# Side-chain swaps in a minibinder against a Fusarium lectin

The binder covers a patch of the fucose-specific lectin from Fusarium made of several strands, a short stretch of helix and the surrounding loops. The patch is rich in aromatic side chains, with acidic and basic groups among them. All structures and binding outcomes here are computed predictions, and none comes from an experiment.

Target sequence: MGITLPEDVVAIDTGNKSLLFYVAPDDNSDNRLSYLESPNQTGVGNYSVVKIESARDTRENKTKNIIVSNQNKQVAAITWKGSQGTEIRVYYVSRGSELLREVCKSGDSDWYIGALSYYADISNPFKIVPGTSISASVNKISDSDYNLRVFAVEEGKAIKGNNQIYVYKFKHEKQSNQYTWDGGSISSKITEY

Starting binder: SLREFLEKNGFNEEEIRSLESERNAIEEKFRKAGISLDSDRFKQAIAVFWAKIMQLIREKRRQ

Here is the predicted structure of the unmutated complex.
């Protein structure tokens, strides 16, 4: 039994701790979300392993297993300070469906399934091309306005044989007080063949 | 509004009342827990609720 380094790592700093997210197999060779957590605010010392093997499905009021794709072990994570404490979002590709998914932590909460995970199945499934990167960012315009953006390569949206980079946006529609996830291509300027 | 959106998308009165009740229950749950309705956690809960609505619309259009 040897140590296999993860194919991707992504770091965030909550202000209190440094977190390094990655995907690694468990004892059954199922790919799991994990992170290293610093012992302190400075990020110096021995990091602890934390596993995200399950998350709360608040719509169905039950716990769901979180298993990462065998073909796409890329991960993205973002953090910000919210009204309930530190907010963390982690983005990955689920095994089987191969759709973009989201897990969330709000303050001291357990991990819970994010809204993107539900939207990924609906009108235009967010199926991600194997082996491609995921990136994420947050822009808070005001206390009531912010956008979460996730960037990934969506399957089936290729133009002239090229895959396309999509941006998936968390949006507040003020007129209806609606919060949604929706995606659109941004790759036409950077895709070549 | 929620009702107007649902009416435009073919929901009947019983369906609308049920979804309005569900929306109100989410708000009440957060108020009882002392979690602000401006919080990121509440915004996620509302987004999940709207995901359900969009799924129901998709199912109606498949008929």
């Amino acid at each position: 039994m040897g140590i296999t380094l993860p194919e991707d790592v992504v770091a965030i700093d909550t202000g209190n701790k440094s977190l390094l997210f990655y995907v690694a197999p468990d004892d059954n060779s199922d790919n799991r979300l994990s992170y290293l957590e610093s012992p302190n605010q400075t990020g110096v010392g021995n990091y602890s392993v934390v596993k995200i093997e399950s998350a709360r499905d608040t719509r169905e009021n039950k716990t769901k297993n979180i298993i990462v794709s065998n073909q796409n072990k890329q991960v993205a994570a973002i953090t910000w300070k919210g009204s309930q404490g530190t907010e963390i979002r982690v983005y990955y590709v689920s095994r089987g469906s191969e759709l973009l998914r989201e897990v969330c932590k709000s303050g001291d909460s357990d991990w819970y399934i994010g809204a993107l995970s539900y939207y990924a199945d609906i009108s235009n499934p967010f199926k991600i091309v194997p082996g491609t990167s995921i990136s994420a960012s947050v822009n808070k315009i005001s206390d009531s306005d912010y956008n979460l953006r996730v960037f990934a390569v969506e399957e089936g949206k290729a133009i002239k044989g090229n895959n396309q980079i999509y941006v998936y946006k968390f949006k507040h529609e003020k007129q209806s007080n609606q919060y949604t996830w929706d995606g659109g291509s941004i790759s036409s300027k950077i895709t070549e063949y | 509004s929620l009702r107007e959106f649902l009416e435009k998308n073919g929901f009947n009165e019983e369906e609308i009342r049920s979804l309005e009740s569900e929306r109100n229950a989410i708000e009440e749950k957060f108020r009882k827990a002392g979690i602000s309705l401006d919080s990121d956690r509440f915004k996620q809960a509302i987004a999940v609720f709207w995901a359900k609505i969009m799924q129901l619309i998709r199912e109606k259009r498949r008929q």

The 63-residue binder meets the lectin mainly through its third helix, which runs from the target's Trp80 and Tyr146, past Tyr179 and Tyr119, to Ile122. Each mutant is made from and compared with the reference, the best design up to that point.

## Alanine in place of Asp40

The binder's Asp40, early in helix 3, hydrogen-bonds to the target's Trp80 and Tyr146 and sits against Glu87. With alanine there, the binder likely ranks above the starting design, and this mutant becomes the reference.

Ala40 still touches the target's Glu87 and Tyr146, and the binder's Gln44 now reaches Cys104. Relief from two adjacent negative charges probably outweighs the lost hydrogen bonds.

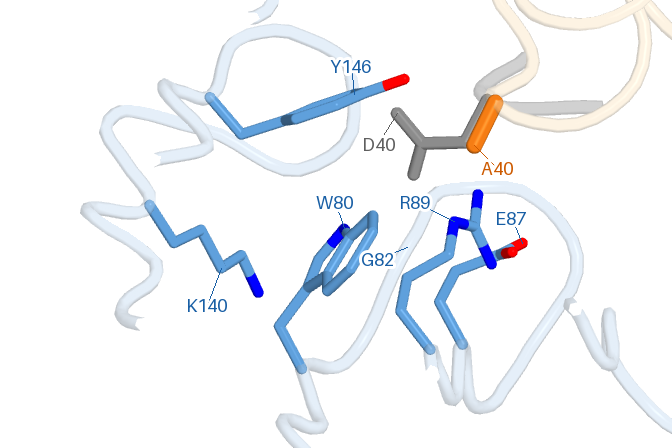
Alanine (orange) in place of Asp40 (gray), with the target's Trp80, Glu87 and Tyr146 in blue. Here and below, any dashes link polar atoms that lie close in one sampled model; a bond that most other predictions lack is treated as absent in the text.

## Tryptophan in place of Arg41, valine in place of Gln44

In helix 3, Arg41 rests on the target's Ser106, while Gln44 touches Cys104 and Tyr112 and hydrogen-bonds to the Ala115 backbone. The likely effect of both swaps is that binding gets neither stronger nor weaker, so the reference stands.

Trp41 spreads over the target's Ser106, Ser109 and Tyr112, but Val44 keeps only Tyr112. A gain at one position may cancel a loss at the other.

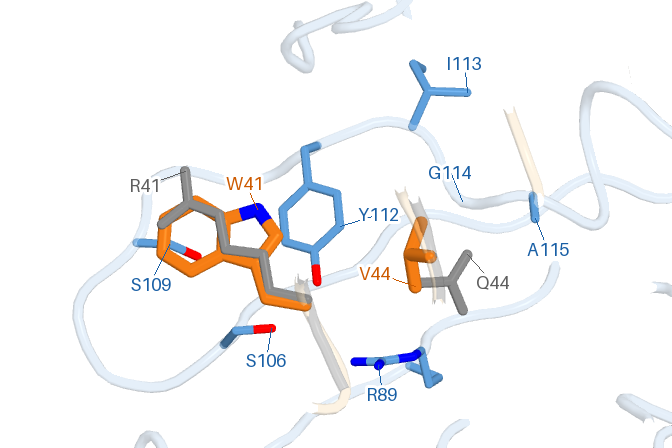
Tryptophan at 41 and valine at 44, with the target's Ser106, Ser109, Tyr112 and Ala115.

## Threonine in place of Asp38, phenylalanine in place of Gln55

The binder's loop residue Asp38 brushes the target's Ser83 and Ser144, and Gln55 in helix 3 lies against Ile122. Per the model, these swaps probably impair recognition severely, and both are dropped.

Thr38 only grazes the target's Ser144 and Phe55 only grazes Ile122, while the binder's Gln44 loses Cys104. Such small contact changes do not explain so large a decline.

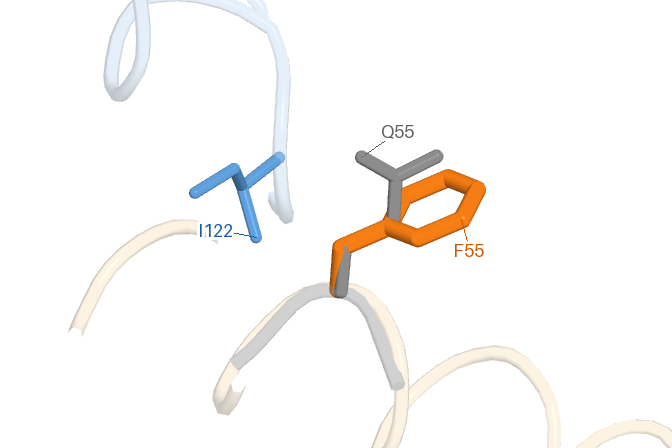
Phenylalanine in place of Gln55, beside the target's Ile122.

## Glutamate in place of Gln44, glycine in place of Ala47

The binder's Gln44 meets the target's Cys104, Tyr112 and Ala115, and Ala47, a helical turn later, sits on Phe170 and Tyr179. Set against the reference, the double mutant shows superior predicted binding and takes its place.

Glu44 keeps the glutamine's contacts and adds a salt bridge to the target's Arg89, despite the nearby Glu102. Gly47 lightly touches Ala115, Tyr119 and Tyr179, and the binder's Lys52 gains contact with the target's Arg59. The salt bridge is a plausible cause, though glycine may also let the helix settle closer.

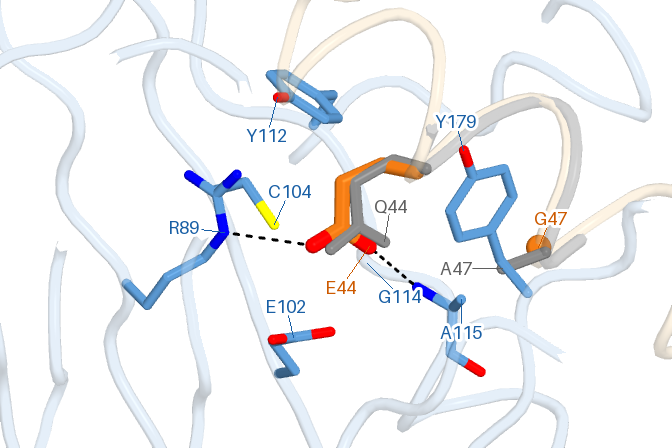
Glutamate at 44 and glycine at 47, with the target's Arg89, Glu102, Ala115 and Tyr179.

## Alanine in place of Ser21

Ser21, in the binder's second helix, has no lasting contact with the lectin. Alanine here is likely a wash for binding and is not kept.

Ala21 is equally detached, which fits the outcome. Elsewhere, the binder's Ser1 gains a backbone hydrogen bond to the target's Gln175, and its Lys52 leaves Arg59.

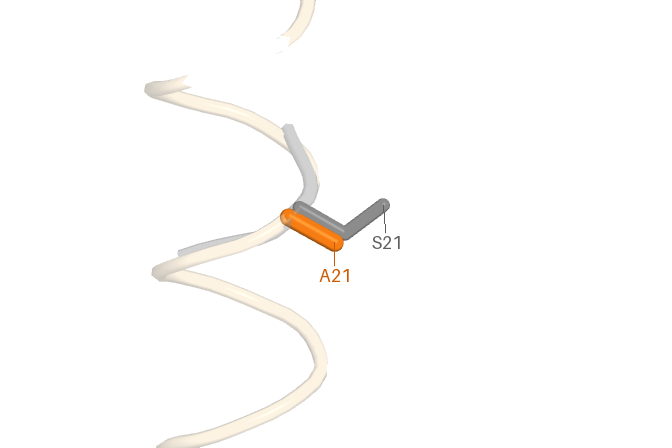
Alanine in place of Ser21, with no target residue near enough to draw.

## Threonine in place of Phe5, glutamine in place of Lys43

Phe5 in helix 1 grazes the target's Gln178. Lys43 in helix 3 lies along the target's Tyr146, Phe170 and Tyr179 and hydrogen-bonds to the Ser144 backbone. With both swaps, the binder likely ranks below the reference, which is retained.

Thr5 has no steady partner, and Gln43 merely brushes the target's His172. The binder shifts toward the target's Thr58 and Arg59, losing contacts with Gln84, Glu87 and Ser106. Lysine's long chain and charged tip probably suit this aromatic site better than a shorter amide, although the mutant does not separate the swaps.

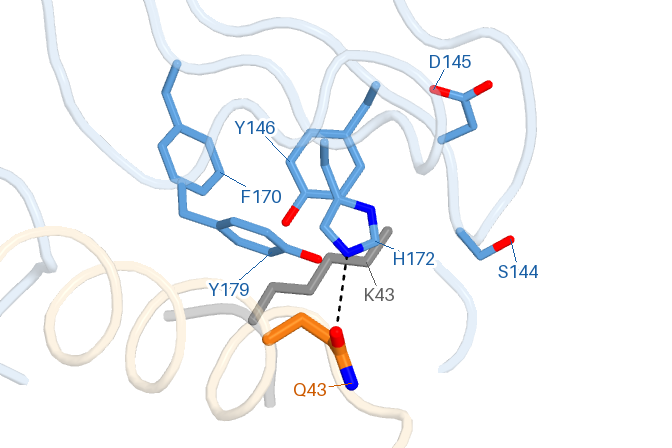
Glutamine in place of Lys43, with the target's Ser144, Tyr146, Phe170, His172 and Tyr179.

## Tryptophan in place of both Glu44 and Arg58

The binder's Glu44 pairs with the target's Arg89, and its Arg58, late in helix 3, touches Ile122 and hydrogen-bonds to that residue's backbone. The likely effect of the two tryptophans is that binding gets much weaker, and neither is kept.

The model cannot place this binder with confidence. Losing the salt bridge and crowding position 44 could account for that, but the swap at 58 may contribute.

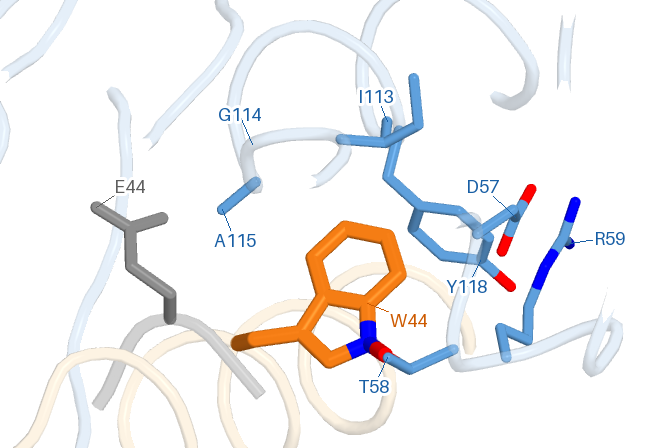
Tryptophan in place of Glu44, with the target's Arg59, Gly114, Ala115 and Tyr118.

## Glutamate in place of Ser36

Ser36, in the loop before helix 3, just reaches the target's Gln84. Per the model, glutamate probably leaves recognition intact, and the reference is unchanged.

Glu36 makes the same faint contact, and the binder's Asp38 settles against the target's Ser144. The added charge seems too peripheral to matter.

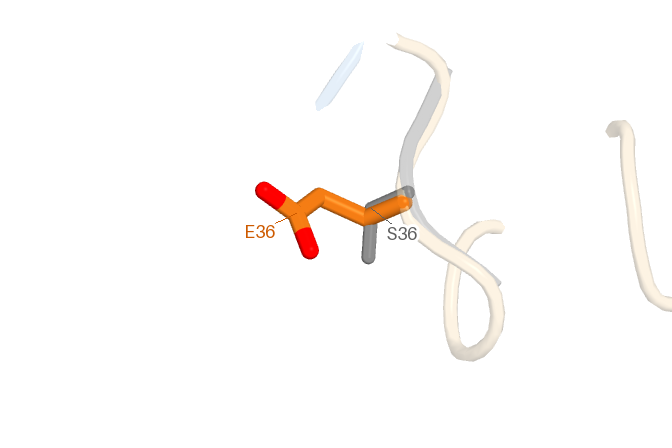
Glutamate in place of Ser36, with no target residue in drawing range.

## Threonine in place of Phe5, isoleucine in place of Val48

The binder's Phe5 skims the target's Gln178, while Val48, midway along helix 3, nestles against Arg59, Ala115 and Tyr118. This mutant's predicted binding is indistinguishable from that of the reference, which stays.

Ile48 keeps valine's partners, Thr5 makes no steady contact, and the binder's Ile46 picks up the target's Gln178. Since threonine at 5 is tolerated here, the earlier decline more probably came from replacing Lys43.

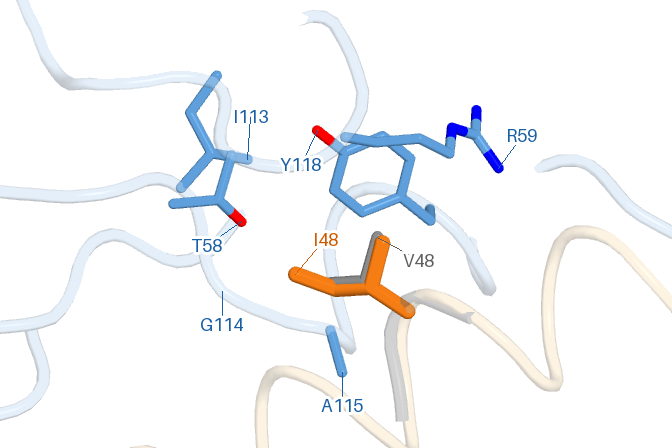
Isoleucine in place of Val48, with the target's Arg59, Ala115 and Tyr118.

## Proline in place of Gly47, tyrosine in place of Trp50

In helix 3, Gly47 lies lightly on the target's Ala115, Tyr119 and Tyr179, and Trp50 rests on Ser176 and Gln178. The pair of swaps is likely a major setback for binding and is discarded.

Pro47 presses on glycine's three neighbors, and Tyr50 keeps only the target's Gln178. The binder moves, and its Ala40 leaves the target's Glu87 and Tyr146. Proline lacks the backbone NH a helix needs, so distortion is plausible, though the smaller ring at 50 may also cost something.

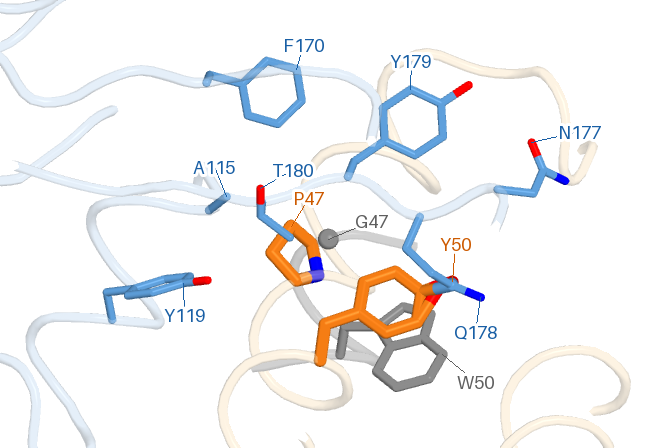
Proline at 47 and tyrosine at 50, with the target's Ala115, Tyr119, Gln178 and Tyr179.

## Proline in place of Ile46

Ile46, in the middle of helix 3, leans on the target's Tyr179. With proline there, the binder likely ranks far below the reference, so the swap is dropped.

Pro46 loses that tyrosine and only grazes the target's Arg59. The binder swings toward the target's Thr58 and Arg59 and away from Gln84, Glu87 and Tyr146. This lone swap suggests that the interface needs a regular helix here, a nonpolar side chain on Tyr179, or both.

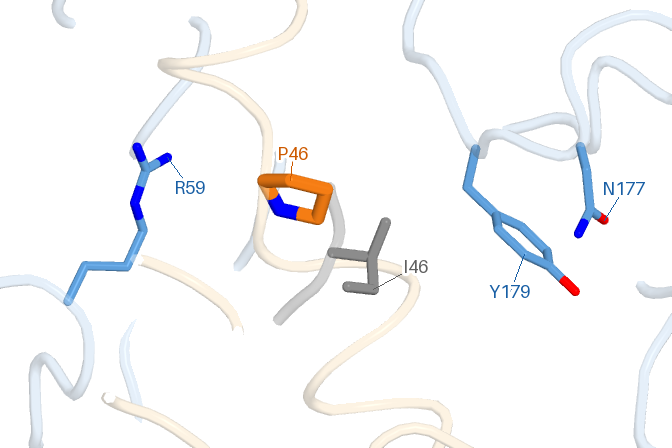
Proline in place of Ile46, with the target's Arg59, Asn177 and Tyr179.

## Glutamine in place of Arg41, methionine in place of Ile46

The binder's Arg41 lies over the target's Ser106 and Tyr112, and its Ile46 contacts Tyr179. The likely effect of these swaps is that binding gets stronger, and the mutant becomes the reference.

Gln41 keeps both partners and adds a hydrogen bond to the target's Gln84. Met46 stays on Tyr179. The binder's Trp50 gains a hydrogen bond to the target's Asn177 backbone, while its Lys52 loses Arg59. The new bonds and methionine's flexible fit may each help, and neither swap can be credited alone.

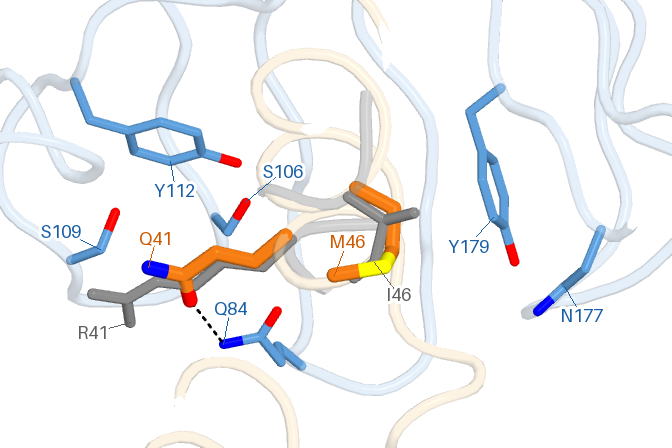
Glutamine at 41 and methionine at 46, with the target's Gln84, Ser106, Tyr112 and Tyr179.

## Alanine in place of Val48, glutamate in place of Met54

The binder's Val48 touches the target's Arg59, Ala115 and Tyr118, and Met54, further along helix 3, touches Ile122. Per the model, the swaps probably leave recognition intact, and they are not carried forward.

Ala48 loses the target's Ala115 but keeps Tyr118 and Arg59, hydrogen-bonding to the latter through its own backbone. Glu54 still lies on Ile122, and the binder's Lys52 regains Arg59. Both positions appear to allow some variety.

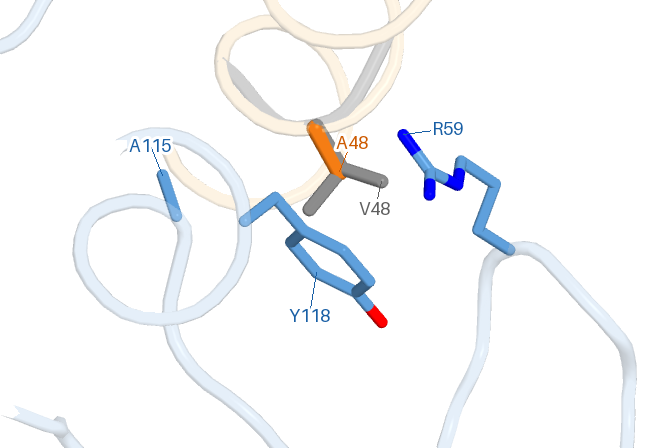
Alanine in place of Val48, with the target's Arg59, Ala115 and Tyr118.

## Proline in place of Ala51, lysine in place of Met54

Ala51 in helix 3 sits against the target's Tyr118 and Tyr119, with a hydrogen bond from its backbone to Tyr119. The binder's Met54 covers Ile122. Set against the reference, this mutant has far inferior predicted binding and is dropped.

Pro51 touches the target's Tyr119 and Thr180 but loses the hydrogen bond, and Lys54 forms a salt bridge with Asp182. The binder shifts off the target's Gln84, Glu87 and Tyr146. Another mid-helix proline is the likelier cause, although the lysine is not tested alone.

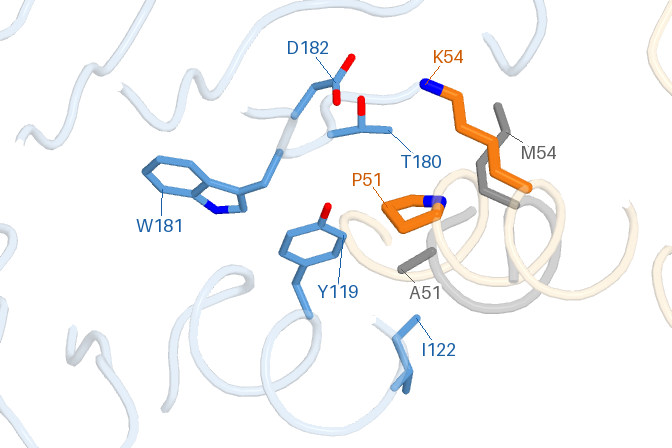
Proline at 51 and lysine at 54, with the old binder laid onto the new pose near the target's Tyr119, Ile122, Thr180 and Asp182.

## Valine in place of Ala40

The binder's Ala40 sits against the target's Glu87 and Tyr146. Valine is likely a severe setback for binding, so alanine stays.

No reliable placement emerges for this mutant. Valine branches right beside the backbone and favors helices less than alanine does, so it may crowd the site or unsettle the start of helix 3.

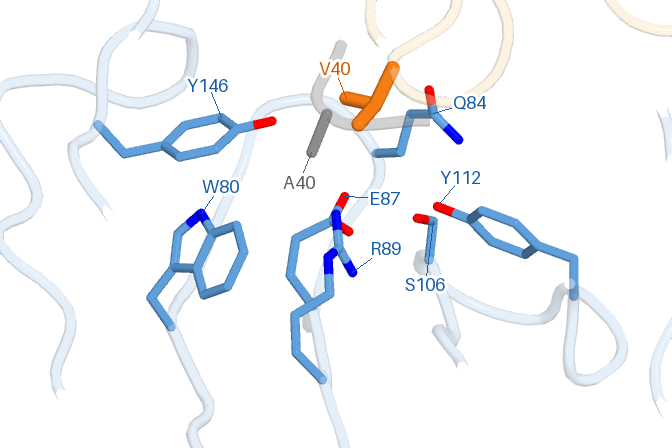
Valine in place of Ala40, with the target's Trp80, Glu87, Arg89 and Tyr146.

## Glutamate in place of Gln41

The binder's Gln41 hydrogen-bonds to the target's Gln84 and touches Ser106 and Tyr112. With glutamate, the binder likely ranks alongside the reference, which is kept.

Glu41 reproduces all of these contacts. Shape and the ability to accept a hydrogen bond seem to matter more here than neutrality.

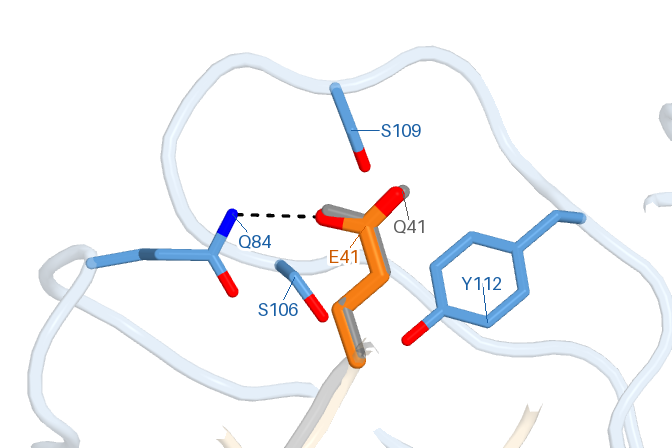
Glutamate in place of Gln41, with the target's Gln84, Ser106 and Tyr112.

## Valine in place of Phe5, leucine in place of Lys29

The binder's Phe5 now rests on the target's Gln178, and Lys29 in helix 2 brushes the target's Asn61. The likely effect of these swaps is that binding gets much weaker, and both are dropped.

Val5 has no steady contact, and Leu29 grazes the target's Arg56 and Thr58. The binder shifts, parting its Ala40 from Glu87 and its Gln41 from Gln84 and Ser106. The earlier tolerance of threonine at 5 casts some suspicion on the leucine, but the old contacts are too slight to explain the result.

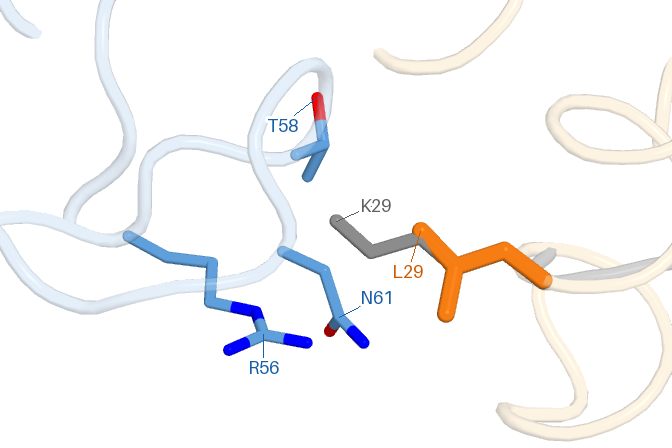
Leucine in place of Lys29, with the old binder laid onto the new pose near the target's Arg56, Thr58 and Asn61.

## The resulting design

The best design carries Ala40, Gln41, Glu44, Met46 and Gly47, all in helix 3. It is predicted to bind far better than the starting design, with a confidently modelled interface.

Final binder: SLREFLEKNGFNEEEIRSLESERNAIEEKFRKAGISLDSAQFKEAMGVFWAKIMQLIREKRRQ

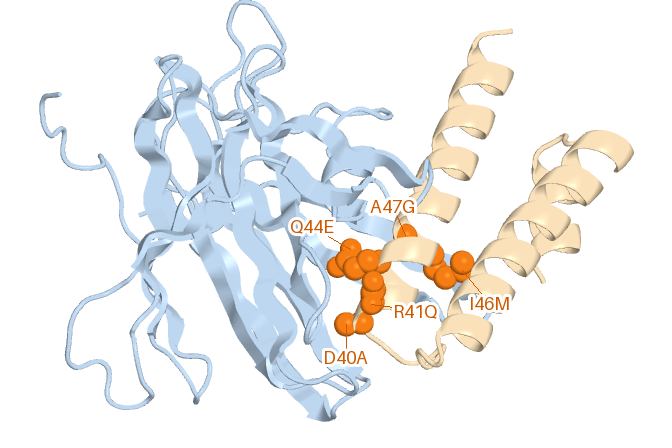
The final complex, with the target in pale blue, the binder in pale orange and the side chains that differ from the start as orange spheres.

## What this target wants from a binder

The predictions favor an unbroken helix laid across the patch, with binder positions 40 to 51 carrying most of the interface. At 40 they favor a small, uncharged side chain against the target's Glu87 and Tyr146: alanine fares better than aspartate and far better than valine. At 41, glutamine or glutamate can hydrogen-bond to the target's Gln84. Lysine at 43 suits the target's Tyr146, Phe170 and Tyr179, and glutamate at 44 pairs with Arg89.

Further along, the favored design has methionine at 46 on the target's Tyr179, glycine at 47, tryptophan at 50 by Asn177 and Gln178, and alanine at 51 against Tyr118 and Tyr119. The support for 41, 44, 46 and 47 as improvements comes from paired swaps. Position 48 appears to accept alanine, valine or isoleucine, 54 accepts glutamate as well as methionine, and 21 and 36 are indifferent to the swaps tried.

Above all, the predictions disfavor proline within helix 3, since every mutant carrying one shifts and fares far worse. They also argue against paired tryptophans at 44 and 58. Faint contact is no guarantee of freedom, as the paired swaps at 38 and 55 and at 5 and 29 both bring large predicted losses.